The target is the Activator of Hsp90 ATPase homologue 1/2-like C-terminal domain-containing protein from Nocardia, possibly a single domain of it. Its site combines aromatic and aliphatic side chains on helices and strands with an acidic loop.

Target sequence: MPTPTGAITPTPDGRDLVITRSLGLPIEEVWARLTDPHLTAGWYGTWEGEAGTGNSIRVQLRFEEGEPWTGMNIDECTPPIHLALSSTDQIGVWRLEVTLLDTGAATEVRLVHHLTSEYQLAEIPQIGPGWEYYADMFVAACTHTERPDFADYYPAMSGYYAQRAS

Starting nanobody: AVQLQASGGGFVQPGGSLRLSCAASGFTSEIARMGWFRQAPGKEREFVSYINRVVDVTYYEDSVKGRFTISRDNSKNTVYLQMNSLRAEDTATYYCAARDRKGSFILYSLYWGQGTQVTVSS

This is the structural model for those sequences.
Amino acid sequence: MPTPTGAITPTPDGRDLVITRSLGLPIEEVWARLTDPHLTAGWYGTWEGEAGTGNSIRVQLRFEEGEPWTGMNIDECTPPIHLALSSTDQIGVWRLEVTLLDTGAATEVRLVHHLTSEYQLAEIPQIGPGWEYYADMFVAACTHTERPDFADYYPAMSGYYAQRAS
Amino acid sequence: AVQLQASGGGFVQPGGSLRLSCAASGFTSEIARMGWFRQAPGKEREFVSYINRVVDVTYYEDSVKGRFTISRDNSKNTVYLQMNSLRAEDTATYYCAARDRKGSFILYSLYWGQGTQVTVSS
Repeated sequence: MPTPTGAITPTPDGRDLVITRSLGLPIEEVWARLTDPHLTAGWYGTWEGEAGTGNSIRVQLRFEEGEPWTGMNIDECTPPIHLALSSTDQIGVWRLEVTLLDTGAATEVRLVHHLTSEYQLAEIPQIGPGWEYYADMFVAACTHTERPDFADYYPAMSGYYAQRAS
Repeated sequence: AVQLQASGGGFVQPGGSLRLSCAASGFTSEIARMGWFRQAPGKEREFVSYINRVVDVTYYEDSVKGRFTISRDNSKNTVYLQMNSLRAEDTATYYCAARDRKGSFILYSLYWGQGTQVTVSS
């Protein structure tokens, strides 16, 4: 059974959900698995469009019901260390950042979801387990190990996140 | 095809009450998550209240806490919003929204009903 790891920290306009993983791989290899659409297909979903800061892409969420396509803006992309993405729906903007840090012995991966709408705040008990799952999907893809099962994350981890959201 | 049918809006004086209902059909799995949003003219749609029966969470935006109560009839796939102590600033079109259990991380897959108008005026 996986154990929840994420932190929820207050911000001036909401909360930040922060998840960190460490991988014994070079930073350039971790970056490739985060950004190459053939490799992202194995843990999140493939994508289409032009890479780089300021461009918009379409991402297929291959591990969600129906494998839907969604649009994302690349707000900032500084290989091999930083990627900021956003997506807008009818009730707000979803903002994600991923930062890689070469610690010498490993690459630290830090995912931040900036939760700024009331709906996103209400959904922390859902969103937290979802990101724990995808963080472990990413680790499994990077390490060529067996994929996690979402049933082990949700609703099992929801209490952990609900407690930290209050 | 998924459908959400919202009803119960109307005109009411300040301090009055209304009860909105939203009936859901066409879902292939249990509807675990339902809620209400509202939109006043010229403003963005905003969150009002939400119920998630999978994790037993009920949530209210701050301005409606203590005045509005969300509830659900699982046997009829229906959610209700009891609105008491209504104020002029509660005037808006109210929209019902739902997500199924299977799409548990689909960030953008809210199903929306047609709105019902609530007008609070003396």

All structures and outcomes here were predicted, and none was measured. In the starting binder, CDR3 placed Phe105 against target Trp131 and Tyr134, and CDR2 lay along target Ala122, Glu123 and Pro155. Framework Phe37 and Phe47 covered target Tyr119. Numbering is sequential along each chain and follows no antibody scheme.

## Mutant 1: positions 59 and 110

Changing binder Tyr59 to Thr and Leu110 to Asp was disfavored by the calculation. Tyr59 in CDR2 had rested on target Ala122, and Leu110 in CDR3 on target Tyr119. The mutant could not be placed reliably, so a loss of nonpolar packing is only a plausible cause.

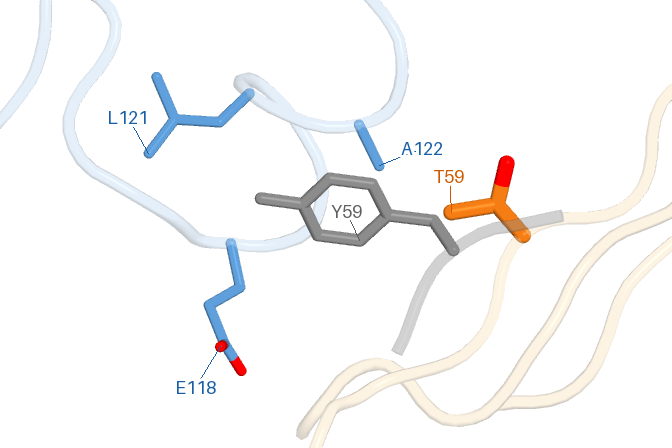
Tyr59 to Thr near target Glu118, Leu121 and Ala122, with the old side chain gray, the new one orange and target residues blue. Here and below, any dashes link polar atoms that lie close in one sampled model; the discussion ignores those that don't recur across predictions.

## Mutant 2: positions 99 and 103

The calculation disfavored Arg99 to Ser with Gly103 to Leu, both in CDR3. The original residues had only grazed target Tyr119 and Glu64, respectively, and no dependable pose emerged. Such light contacts explain little, although the loop may need glycine's flexibility.

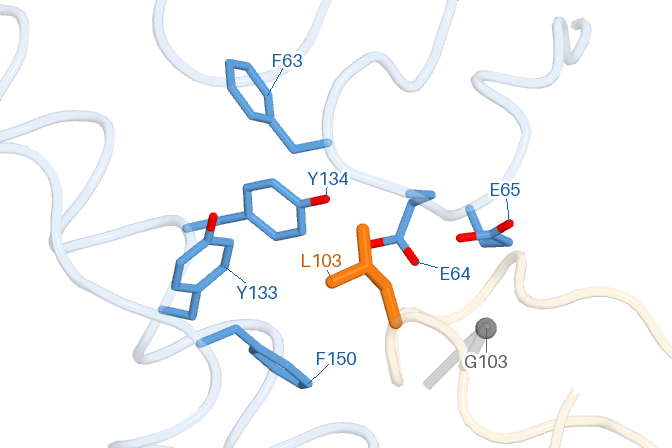
Gly103 to Leu, laid onto the earlier pose, near target Phe63, Glu64 and Glu65.

## Mutant 3: positions 104 and 105

Ser104 to Thr and Phe105 to Ile in CDR3 made little difference, so the start remained the working design. Both positions kept their backbone hydrogen bonds, to target Gln126 and Glu64, respectively. Ile105 exchanged target Ile127 and Trp131 for Tyr133 and Phe150, apparently an even trade of hydrophobic partners.

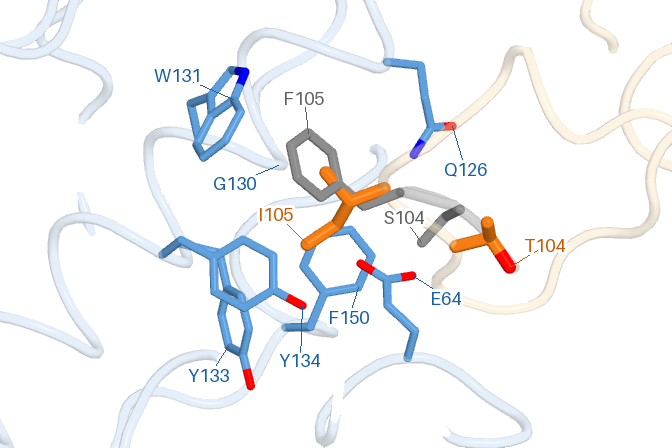
Phe105 to Ile and Ser104 to Thr among target Glu64, Gln126, Trp131 and Phe150.

## Mutant 4: positions 57 and 106

Val57 to Arg in CDR2 and Ile106 to Phe in CDR3 were favored, and both entered the working design. Val57 had lacked a stable partner, whereas Arg57 lay against target Ala162 and hydrogen-bonded to its backbone. Ile106 had brushed target Glu64, while the larger Phe106 reached the rings of Tyr44 and Trp131. Binder Val55 also gained packing, and Lys102 formed a salt bridge with target Glu65. Either mutation could account for the gain.

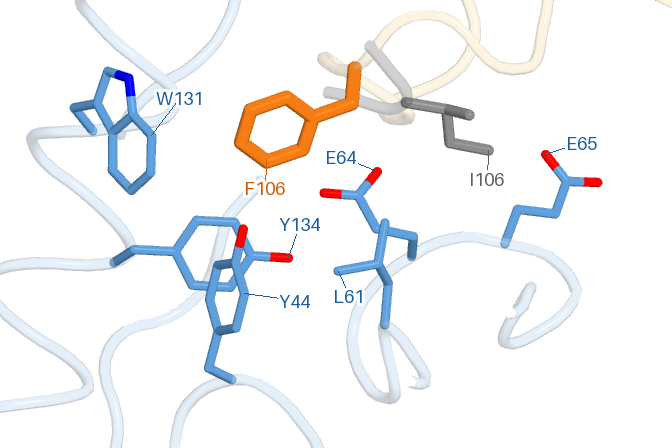
Ile106 to Phe beside target Tyr44, Glu64 and Trp131.

## Mutant 5: positions 105 and 108

The calculation favored Phe105 to Arg with Tyr108 to Leu, and this CDR3 pair was carried forward. Phe105 had contacted a target patch including Glu64, Trp131 and Tyr134. Arg105 instead lay against Phe63, Tyr133 and Phe150, hydrogen-bonding to Tyr133 and the Phe63 backbone. Tyr108 had touched target Pro68, while Leu108 settled among Trp94, Tyr119, Glu123 and Ile127, a largely nonpolar surface that may suit leucine. The gain came despite losing binder Lys102's salt bridge.

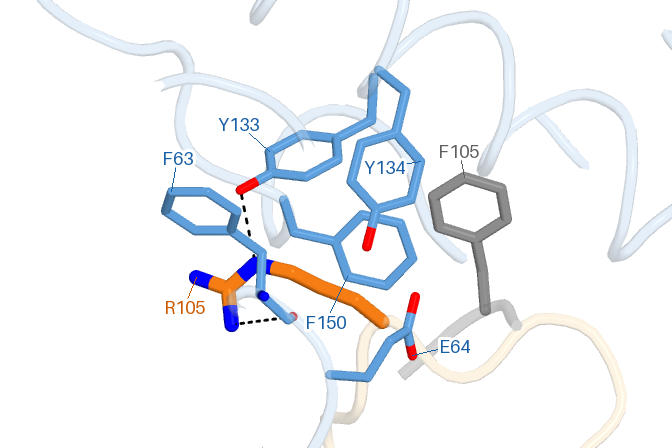
Phe105 to Arg near target Phe63, Tyr133 and Phe150, with the old binder laid onto the new pose.

## Mutant 6: positions 57, 105 and 108

Together, binder Arg57 to Ile, Arg105 to Ile and Leu108 to Arg were strongly disfavored. Ile57 let go of target Ala162, and Ile105 kept aromatic neighbors but lacked arginine's side-chain hydrogen bonds. Arg108 lay against target Leu61 and Trp94, probably a poor setting for a charge.

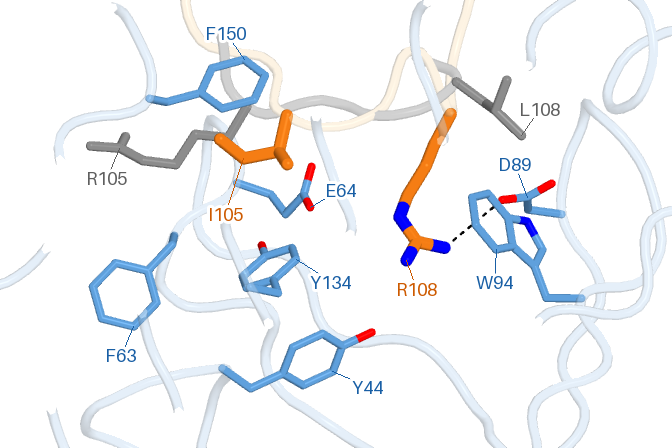
Arg105 to Ile and Leu108 to Arg with target Phe63, Trp94 and Tyr134.

## Mutant 7: positions 28 and 105

Thr28 to Ile in CDR1 with Arg105 to Val in CDR3 was heavily disfavored. Thr28 had made no lasting contact, so suspicion falls on losing Arg105's bonds to target Phe63 and Tyr133. However, the pose was uncertain and neither mutation was tested alone.

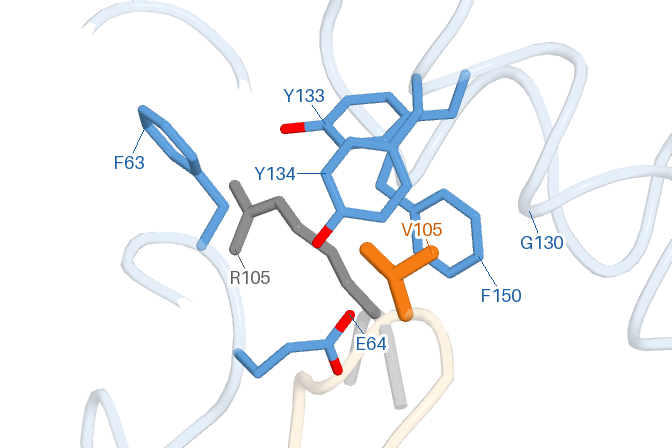
Arg105 to Val near target Phe63, Tyr133 and Phe150.

## Mutant 8: positions 105, 106 and 108

The calculation strongly disfavored the CDR3 combination of Arg105 to Ile, Phe106 to Leu and Leu108 to Arg. Ile105 still met target Phe63, Tyr133 and Phe150, and position 106, by now resting on target Glu64, moved its packing to the Trp131 patch. Arg108 only skimmed target Ile91, making the loss of leucine's packing a likely cost.

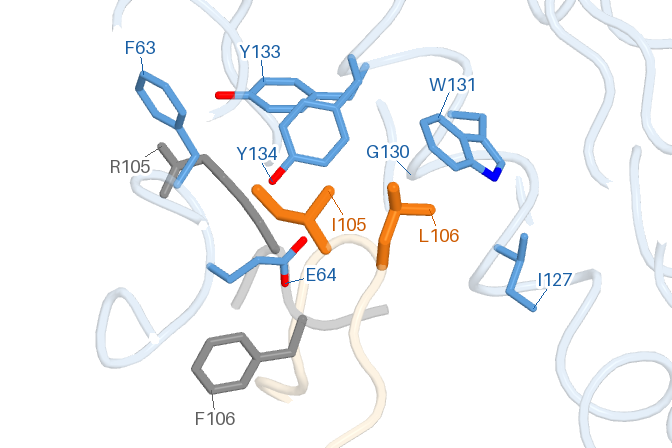
Arg105 to Ile and Phe106 to Leu among target Phe63, Glu64, Trp131 and Tyr134.

## Mutant 9: positions 59 and 106

Binder Tyr59 to Phe with Phe106 to His was disfavored. Phe59 stayed on target Ala122, while His106 touched target Tyr134 and gave up the packing and backbone hydrogen bond with Glu64. The smaller, more polar ring may suit this spot less well.

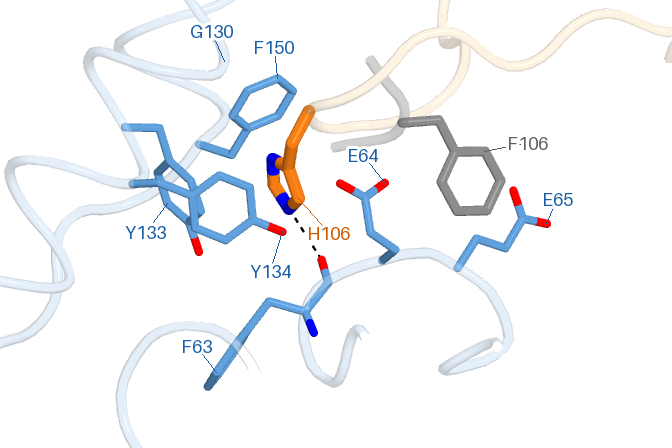
Phe106 to His beside target Glu64 and Tyr134.

## Mutant 10: positions 54, 59 and 104

Val54 to Ile and Tyr59 to Met in CDR2, with Ser104 to Ala in CDR3, were disfavored by a wide margin. Ile54 added target Tyr154 to its Pro155 contact, Met59 kept Ala122, and Ala104 gained a backbone hydrogen bond to Gln126. Although binder Arg33 lost packing against target Glu123, the contacts do not explain so large a drop.

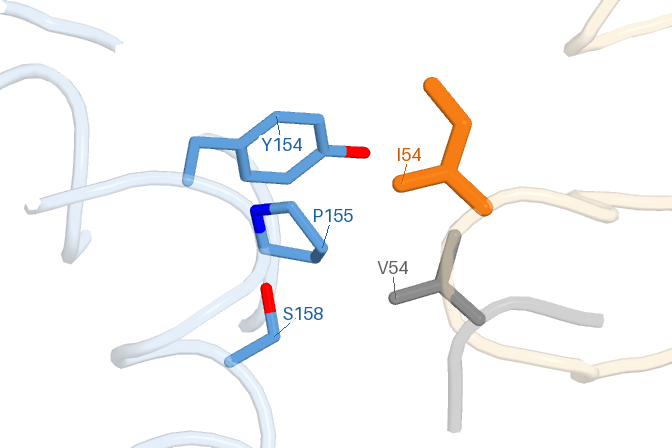
Val54 to Ile next to target Tyr154, Pro155 and Ser158.

## Mutant 11: positions 105 and 107

Changing Arg105 to Glu and Leu107 to Pro in CDR3 was strongly disfavored. The binder shifted, and Glu105 left arginine's aromatic neighbors to sit on target Ile127, close to Glu123. Pro107 reached target Leu61, Thr70 and Met72, whereas leucine had made only glancing contacts. Charge repulsion and a constrained backbone may both have contributed.

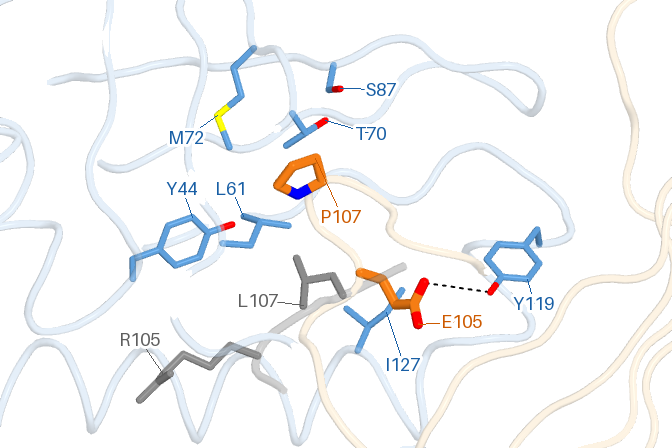
Arg105 to Glu and Leu107 to Pro near target Leu61, Thr70, Met72 and Ile127, with the old binder laid onto the new pose.

## Mutant 12: positions 55 and 59

The calculation heavily disfavored Val55 to Trp with Tyr59 to Phe in CDR2. Val55 had nestled among target Pro125, Ser158 and Ala162, with Tyr59 on Ala122. Tryptophan may be too bulky for valine's niche, but there was no trustworthy pose to confirm it.

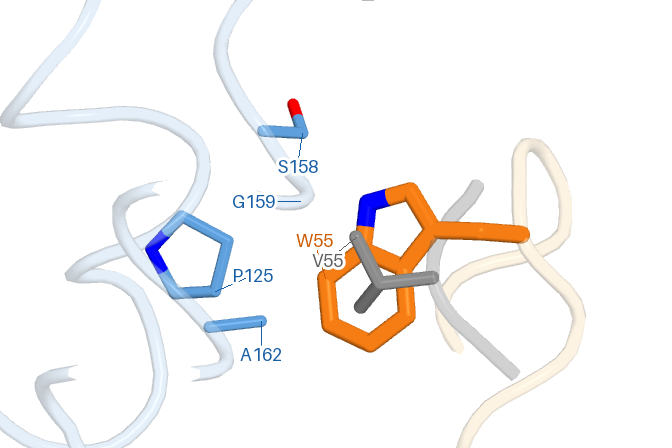
Val55 to Trp near target Pro125, Ser158 and Ala162.

## Mutant 13: positions 103 and 107

Gly103 to Ser and Leu107 to Ile in CDR3 were strongly disfavored. Position 103 had no stable partner before or after, Ile107 lost leucine's faint contacts, and binder Val54 left target Pro155. These small changes hardly explain the result, which may reflect altered loop shape.

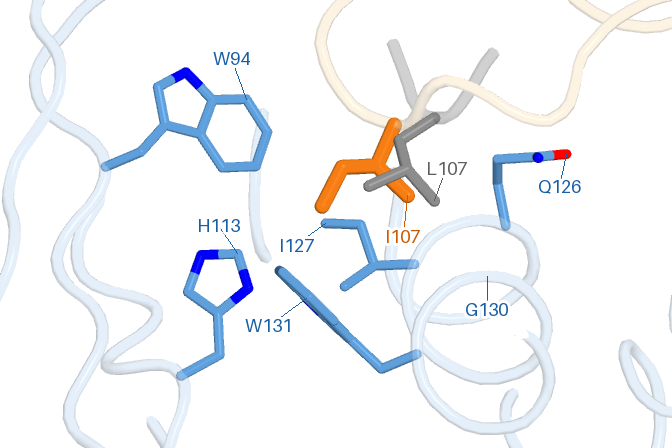
Leu107 to Ile near target Trp94, Gln126 and Ile127.

## Mutant 14: positions 105 and 108

Binder Arg105 to Ile with Leu108 to Arg was disfavored, leaving mutant 5 as the working design. Ile105 touched target Gly130 and Tyr134 without arginine's hydrogen bonds. Arg108 abandoned the patch around target Tyr119 and Ile127 and scarcely reached Asp89, again suggesting that a charge cannot replace leucine's packing.

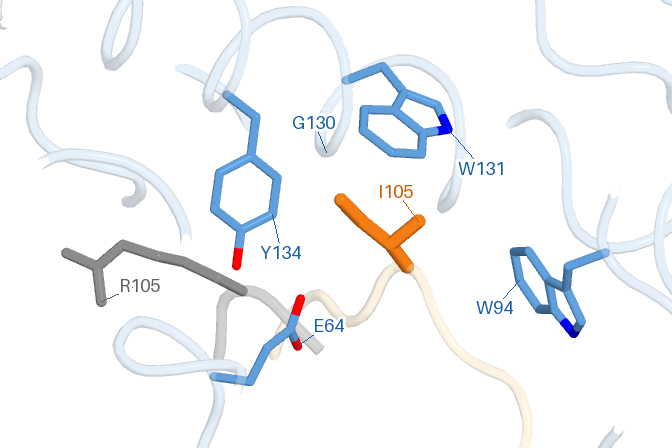
Arg105 to Ile near target Gly130 and Tyr134, with the old binder laid onto the new pose.

## Mutant 15: positions 33, 101 and 107

Arg33 to Gly in CDR1, with Arg101 to Ser and Leu107 to Phe in CDR3, was strongly favored and became the working design. Gly33 gave up a salt bridge to target Glu123 and a hydrogen bond to Gln126, while Ser101 lost only faint contacts. Binder Asn52 now hydrogen-bonded to target Glu123 and the Ala122 backbone, perhaps using space vacated by Arg33. Unlike the loosely placed leucine, Phe107 packed against target Leu61, Thr70 and Trp94. No single mutation can be credited.

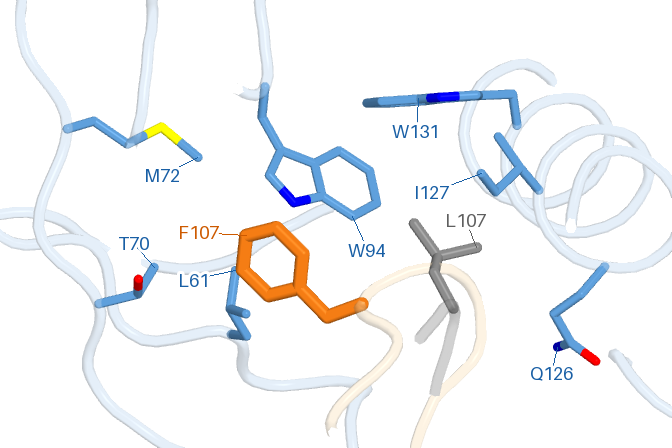
Leu107 to Phe beside target Leu61, Thr70 and Trp94.

## Mutant 16: positions 57, 105 and 107

The calculation was about indifferent to binder Arg57 to Ile, Arg105 to Ile and Phe107 to Leu, and they were not kept. Ile57 only brushed target Ala162, and Leu107 moved from the Trp94 patch to Glu64. Ile105 preserved the aromatic packing and the backbone bonds to target Glu64 and Gln126. None of the replaced side chains seemed indispensable here, which hints that position 33 or 101 contributed to the preceding gain.

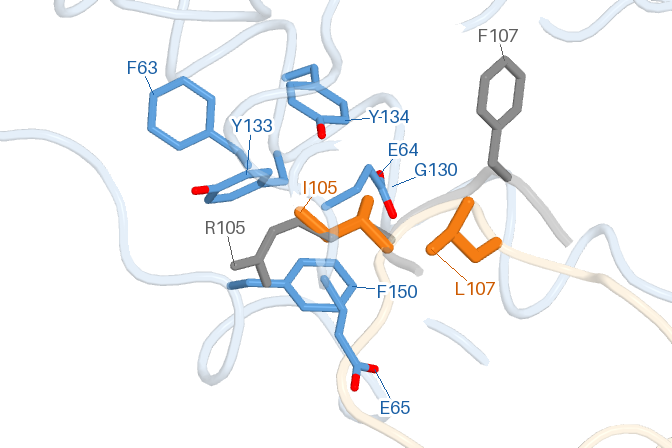
Arg105 to Ile and Phe107 to Leu with target Phe63, Glu64, Tyr133 and Tyr134.

## The best design and what the target wants

Mutant 15 was the best overall, strongly favored over the start and with a confidently predicted interface. It carried Arg33 to Gly, Val57 to Arg, Arg101 to Ser, Phe105 to Arg, Ile106 to Phe, Leu107 to Phe and Tyr108 to Leu.

Final sequence: AVQLQASGGGFVQPGGSLRLSCAASGFTSEIAGMGWFRQAPGKEREFVSYINRVVDRTYYEDSVKGRFTISRDNSKNTVYLQMNSLRAEDTATYYCAARDSKGSRFFLSLYWGQGTQVTVSS

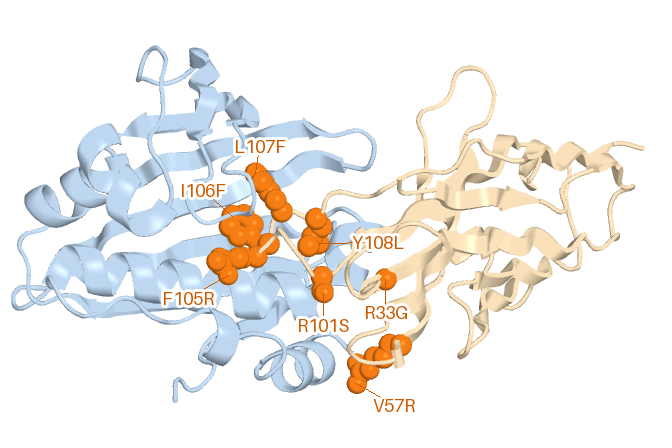
The whole final complex, with the target pale blue, the binder pale orange and side chains that differ from the start as orange spheres.

The predictions favor a hydrophobic CDR3 stretch: Phe106 against target Tyr44 and Trp131, phenylalanine or possibly leucine at 107, and Leu108 against target Tyr119 and Ile127. Binder position 105 can hold arginine or, in some backgrounds, isoleucine, packing on target Tyr133, Tyr134 and Phe150 while its backbone bonds to Glu64 and Gln126.

Elsewhere in the binder, they favor compact Val55, Tyr59 on target Ala122, and polar Tyr50 and Asn52 facing target Glu123, possibly helped by a small residue at 33. Arg57 offers a hydrogen bond that appears optional, and framework Phe37, Phe47 and Trp112 cover target Ile91 and Tyr119.

The binder changes to avoid are arginine at 108, acids at 105 or 110, valine at 105, histidine at 106, a bulky residue at 55, and replacement of Gly103 or Tyr59. Each was tested only alongside other mutations, so these warnings remain inferences.